Designing a nanobody against a DUF1905 domain-containing protein

An arginine on a strand marks this site on the target, a DUF1905 domain-containing protein, amid hydrophobic side chains from nearby strands and helices. Every structure and outcome here is a computational prediction, not a measurement.

Target sequence: MGLIEDLQRRIIIPEVKITKYSNGTFWIFIPERFKELIPKVAIAKLYIVNDKEEYLEVGEVHIVKANNKNKAVRLPKRLAYKWEELYSKKIQLILVLEKSF

Starting nanobody: EVQLQASGGGFVQPGGSLRLSCAASGSGFRINTIGWFRQAPGKEREFVSAIGGLPDYKSYYADSVKGRFTISRDNSKNTVYLQMNSLRAEDTATYYCAPIPYGLRLDEYDYWGQGTQVTVSS

In silico complex, binder last:
């Protein structure tokens, strides 16, 4: 018990980049091919993994609809210094779904 | 992509112990869930144990092996281990290790590679 449920809640997105906007916010847009794995609106624990497989525990994030094709996560402002460092680099995501709406 | 090689099988008497190794090469070892499966002659392949990747490395066991088998991983050696204690005749099988990708049904997984034989007999 537990493995199947955990596999259904744990989503690995192997290649994304952080998008920086001029208003100082940072976002990750989830590729369309993963759209069907995620409920319309969800709460998840987010982990970001670099190319050395070192990871950052980001904590609780909200997965929201960005447009008809994509979902997105707004990254917390409290870690903006880290997003400035990671911005434009290829990263991996681990999303552990906690709740959906 | 991660490539996996199982080893460490052998012959053992009932009640004995063996430790299987699943050595990884390539990339993605730490993020992948790695599972052990076994198949006895004339039977379907069955799940034995798994250990998750980042972030928590959670362990999972089939009911038939809980309390007797322990899965672990050594990220510095890119290796997953299956410690098998209190072995029984019904544990006799070829053991395989494989990555468990998200969303893939286990009955559709078709590339198992070489396994390692475990034989438990008096």
């Amino acid at each position: 018990m537990g493995l199947i449920e955990d596999l259904q809640r744990r989503i690995i997105i192997p290649e994304v980049k952080i998008t920086k906007y001029s208003n100082g916010t940072f976002w990750i847009f989830i590729p369309e091919r993963f759209k069907e794995l995620i409920p319309k609106v969800a709460i998840a624990k987010l982990y970001i993994v670099n190319d050395k497989e070192e990871y950052l525990e980001v904590g609780e994030v909200h997965i929201v609809k960005a447009n008809n094709k994509n979902k997105a996560v707004r990254l917390p402002k409290r870690l903006a210094y880290k997003w400035e460092e990671l911005y434009s680099k290829k990263i991996q995501l681990i999303l552990v779904l906690e709740k959906s709406f | 992509e991660v490539q996996l090689q199982a080893s460490g099988g052998g012959f053992v008497q009932p009640g004995g112990s063996l430790r299987l190794s699943c050595a990884a090469s390539g990339s993605g070892f730490r993020i992948n869930t790695i599972g052990w499966f076994r198949q006895a002659p004339g039977k379907e392949r069955e799940f034995v144990s798994a250990i998750g990747g980042l972030p928590d490395y959670k362990s999972y066991y089939a009911d038939s092996v809980k309390g007797r088998f322990t899965i672990s991983r050594d990220n510095s050696k890119n290796t997953v281990y299956l410690q098998m204690n209190s072995l029984r005749a019904e544990d006799t099988a070829t053991y395989y290790c494989a990555p468990i990708p998200y969303g893939l049904r286990l009955d559709e997984y078709d590339y198992w590679g070489q396994g390692t034989q475990v034989t438990v007999s008096s």

Numbering is sequential along each chain. Target residues are marked as such, and all others are the binder's. Each variant is built on the best design so far, the incumbent, and compared with it.

S27 in CDR1 grazes target E53, and P55 in CDR2 rests on target Y47. Would S27Y with P55Q make binding worse or better? Worse, by prediction. No reliable pose emerges, so contacts cannot explain the loss.

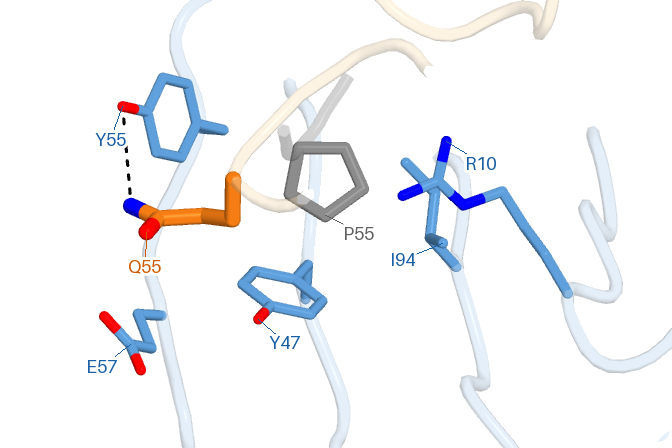
P55Q near target Y47 and Y55, with the old side chain gray, the new one orange and target residues blue. Throughout, dashed lines are the polar contacts of just the one model drawn; the text counts only contacts that most of the models share.

I31 in CDR1 and L54 in CDR2 both touch target V49 and hydrogen-bond through their backbones to target R10. Is I31L with L54I enhancing, neutral or detrimental for affinity? Enhancing, as modelled, and both mutations carry forward. L31 adds target I12, E53 and Q92, while I54 adds target I94. The reshaped pair probably fits this largely hydrophobic surface better.

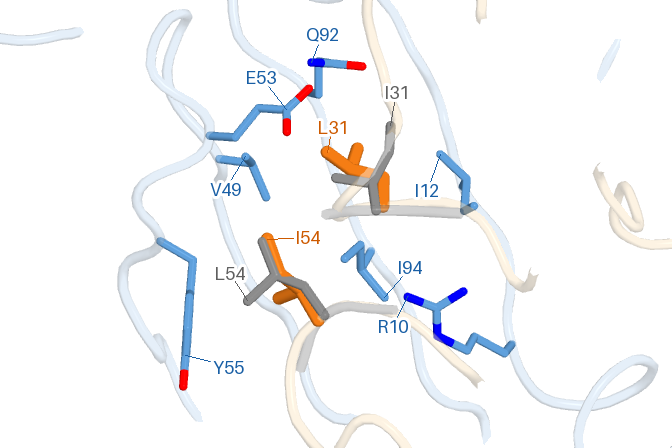
I31L and L54I among target R10, I12, V49 and I94.

P101 in CDR3 has no stable contact. What does P101R do to recognition of the target? Predicted recognition improves, and R101 stays. It only brushes target Q8 and R10, but I100 and L104 now lean on target Q8, so removing proline may let the loop settle.

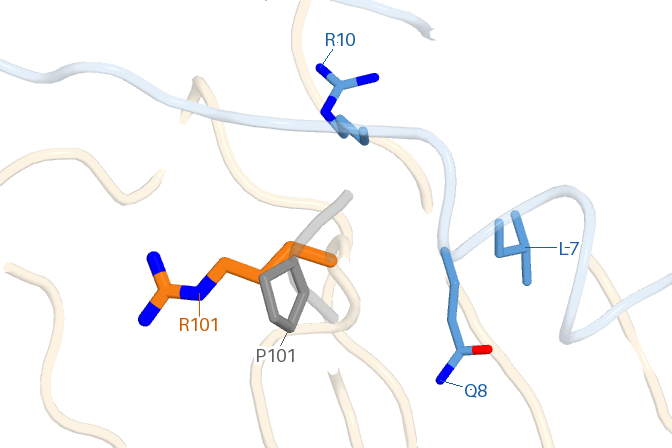
P101R near target Q8 and R10, with the old binder laid onto the new pose.

R30 in CDR1 forms a salt bridge with target E53. Would you keep R30M or drop it? Drop it; computed binding suffers. Methionine still contacts the glutamate in a shifted pose, but the missing charge pairing likely matters.

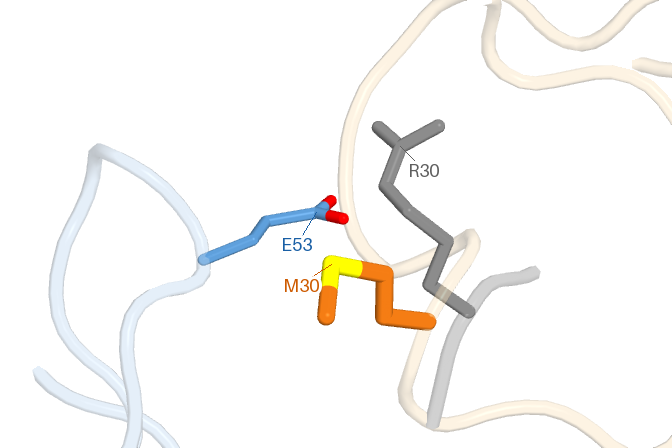
R30M beside target E53.

R30 thus keeps its salt bridge, while G103 in CDR3 skims target Q8. Would R30P with G103A hurt binding? Yes, it is predicted to. The pose moves, A103 meets target L7 and Q8, and P30 touches target E53 without a charge to offer. Either mutation could be responsible.

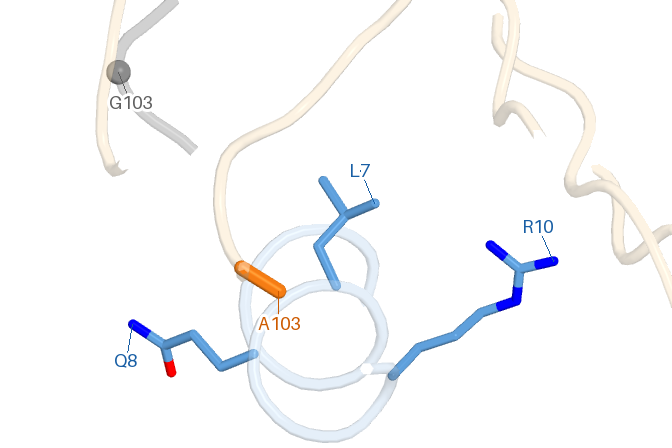
G103A near target L7 and Q8, with the old binder laid onto the new pose.

L31 lies against target I12, V49, Q92 and I94, and L104 in CDR3 against target Q8. What is the expected effect of L31E with L104V? Greatly diminished binding. E31 hydrogen-bonds to target Q92 but leaves target V49, and V104 keeps only its backbone bond. Placing a charge among hydrophobic groups is one plausible cost.

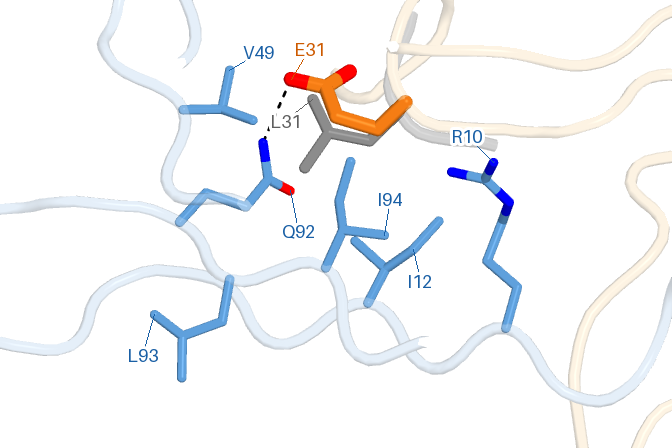
L31E among target I12, V49, Q92 and I94.

G53 in CDR2 hardly reaches target R10, while I54 covers target V49, Y55 and I94. Would G53Y with I54M bind better or worse? Worse, in the prediction. Y53 rests on target R10 and new salt bridges form elsewhere, but R30 loses its own, and L31 loses its backbone bond to target R10. The added bulk may push the binder out of position.

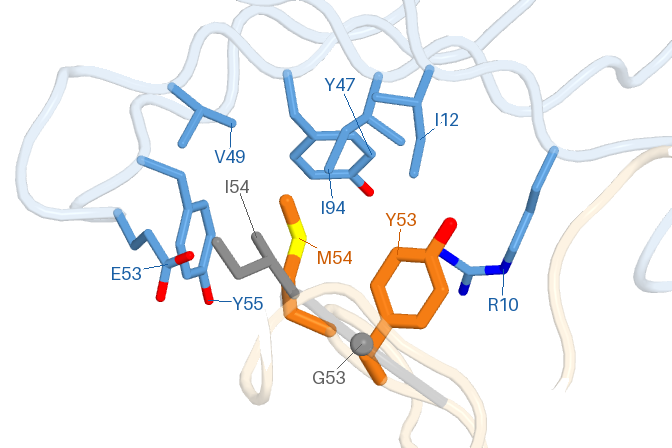
G53Y and I54M near target R10, Y47, Y55 and I94.

L31 still fills its hydrophobic patch, and G103 skims target Q8. How would you classify L31A with G103R? Detrimental to predicted affinity. A31 gives up target V49 and Q92, and R103 finds no lasting partner, suggesting lost packing with little in return.

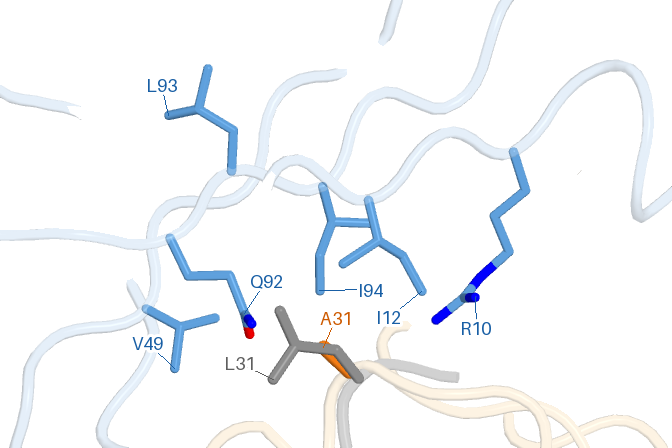
L31A near target I12, V49, Q92 and I94.

T33 in CDR1 lightly touches target L7 and R10, and I54 sits on target V49, Y55 and I94. How does T33D with I54D affect recognition? Modelled recognition suffers badly. There is no dependable pose to inspect, though aspartate probably suits the hydrophobic surroundings of position 54 poorly, despite the target's nearby arginine.

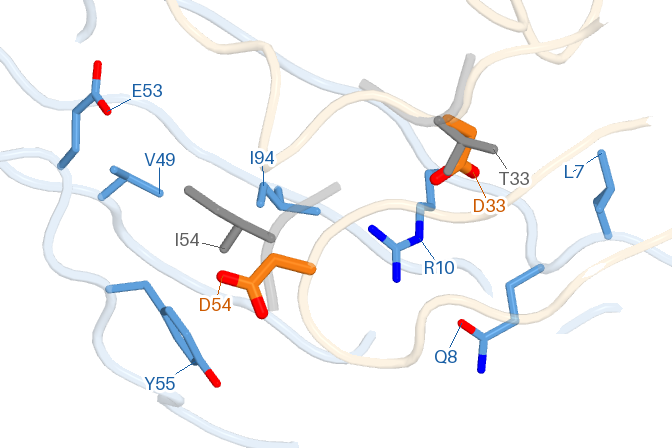
T33D and I54D near target L7, R10, V49 and Y55.

N32 in CDR1 contacts target I12. Would you keep N32Y? Keep it; predicted binding improves, making this the incumbent. Y32 meets the same residue, while L31 slips off target V49. The ring may cover the isoleucine better, but the contacts alone do not explain the gain.

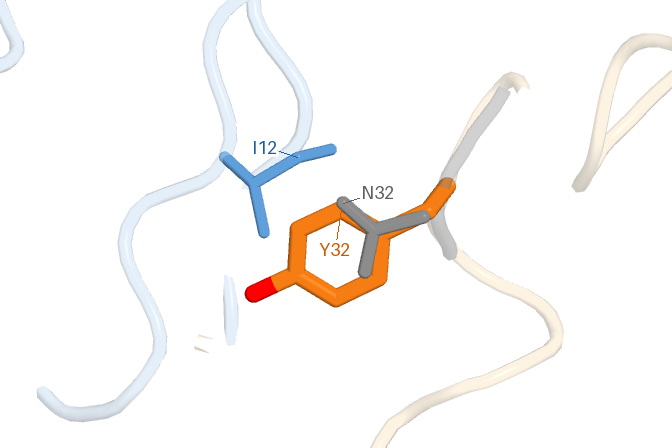
N32Y beside target I12.

L31 now touches target I12, Q92 and I94. Would L31A alone hurt binding? Yes, the predicted loss is large. Alanine keeps the backbone bond to target R10 but loses target Q92, and the binder shifts. A methyl group seems too short here.

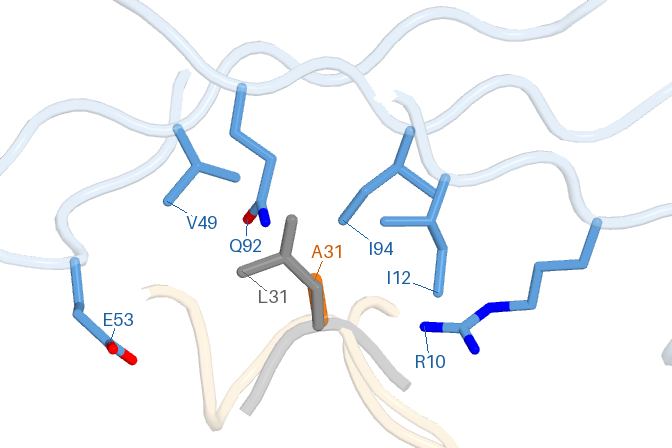
L31A near target R10, I12, Q92 and I94.

G103 makes only glancing contact with target Q8. What should we expect of G103N? Binding is expected to fall sharply. Asparagine adds no contact, and neighbouring Y102 loses its backbone pairing with target R10. Glycine may permit a loop shape that other residues disfavor.

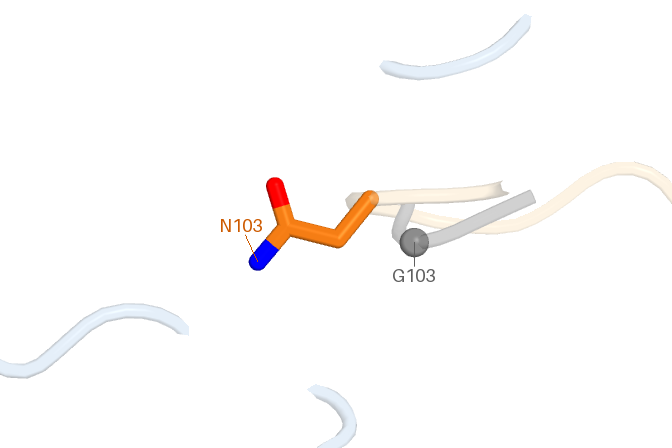
G103N, with no target residue close enough to draw.

I54 contacts target E53, Y55 and I94. Y102 in CDR3 nestles among target I11, L37, I38, P39 and L97, pairing backbones with target Q8 and R10. Would I54G with Y102I make binding worse or better? Far worse, as computed. The pose changes, G54 makes only backbone bonds, and I102 abandons pocket and pairing for target L7. Both losses probably contribute.

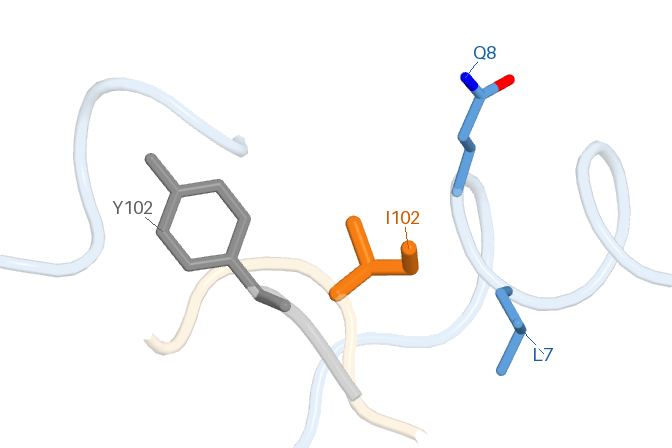
Y102I near target L7 and Q8, with the old binder laid onto the new pose.

I100 in CDR3 presses on target L7 and Q8. Is I100G enhancing, neutral or detrimental? Strongly detrimental to predicted affinity. That packing disappears, along with Y102's backbone pairing and the contact of framework F47 with target L3. Isoleucine appears to brace the loop against the helix.

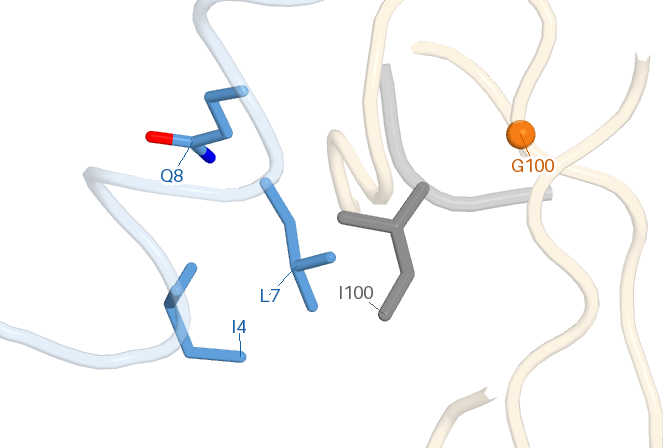
I100G near target I4, L7 and Q8.

Y32 rests on target I12, and L104 on target Q8. What happens to recognition with Y32L and L104R? It is predicted to suffer greatly. L32 scarcely reaches the target, R104 retains only its backbone bond, and Y102's backbone pairing breaks. Either mutation might unsettle CDR3.

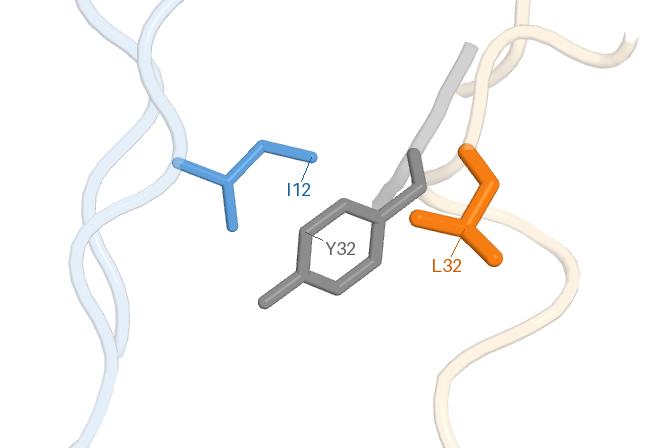
Y32L beside target I12.

L31 touches target I12, Q92 and I94, while Y102 occupies the pocket around target L37. Would you keep or drop L31N with Y102R? Keep it; computed binding improves, and both join the incumbent. N31 hydrogen-bonds to target Q92 and retains its other partners. R102 preserves the backbone pairing, lies along target I11, L37 and L97, and hydrogen-bonds to the backbone of target L37. Each seems to combine packing with a polar bond, though the credit cannot be divided.

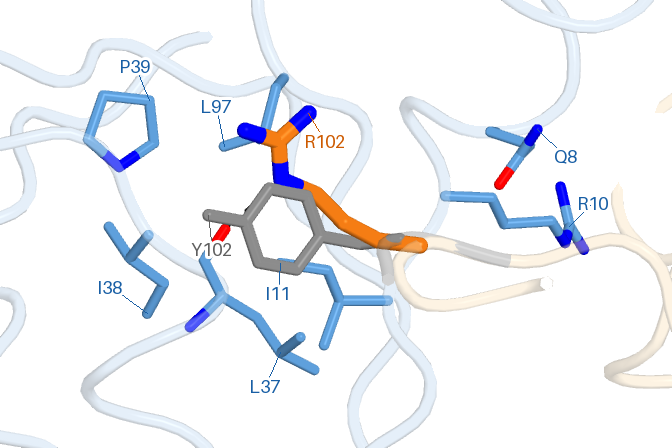
Y102R among target Q8, R10, I11, L37 and L97.

I54 covers target V49, Y55 and I94, and R102 holds that pocket. What is the expected effect of I54L with R102Y? Much weaker binding. L54 loses target V49 and I94, while Y102 touches target Q8 and L37 without backbone pairing. Tyrosine made that pairing earlier, so its fit likely depends on the rest of the binder.

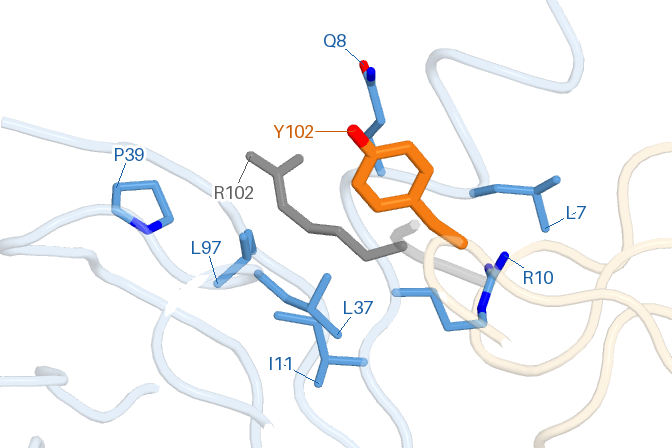
R102Y near target Q8, R10, I11 and L37.

A50 in CDR2 just reaches target L7. Would A50K hurt how the binder sticks? Yes, severely, according to the prediction. No trustworthy pose shows why, but a long, charged side chain may not fit against the helix's hydrophobic face.

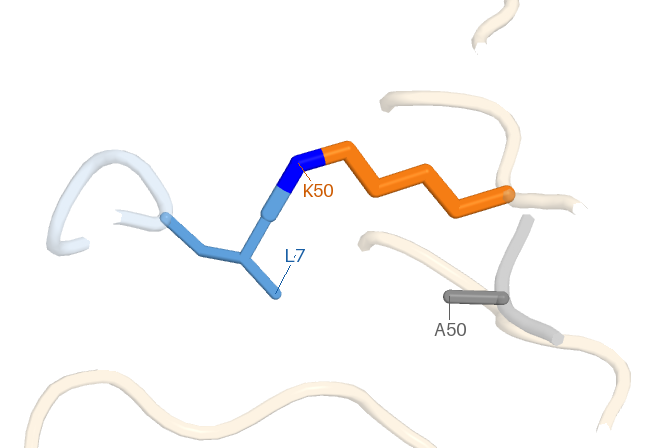
A50K beside target L7.

The best design carries N31, Y32, I54, R101 and R102. It has a confidently modelled interface and is predicted to bind far better than the start.

Final sequence: EVQLQASGGGFVQPGGSLRLSCAASGSGFRNYTIGWFRQAPGKEREFVSAIGGIPDYKSYYADSVKGRFTISRDNSKNTVYLQMNSLRAEDTATYYCAPIRRGLRLDEYDYWGQGTQVTVSS

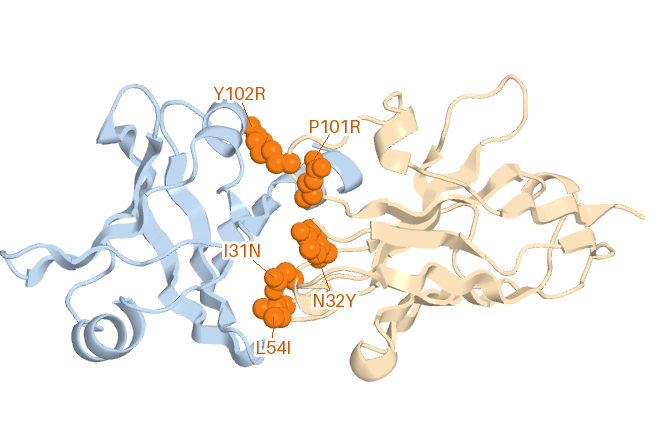
The final complex, with the target pale blue, the binder pale orange and side chains that differ from the start as orange spheres.

What does this target want from a binder? The predictions favor backbone hydrogen bonds to target R10 from positions 31, 54 and 102, supported by well-fitting side chains. That means isoleucine at 54 against target V49, Y55 and I94, and an uncharged residue at 31 that reaches target Q92. At 102 it means a long side chain reaching target I11, L37 and L97, with arginine doing best in the company of N31.

Around these, the predictions favor a positive charge at 30 for target E53, tyrosine at 32 over target I12, hydrophobic bulk at 100 on target L7, and arginine over proline at 101. Framework F37, F47 and Y60 cover the target's helix, while P55 and L104, changed only in pairs, seem safest retained. The predictions argue against truncating 31, 54 or 100, replacing G103, or putting lysine at 50, and, less certainly, against acidic residues at 31 or 54.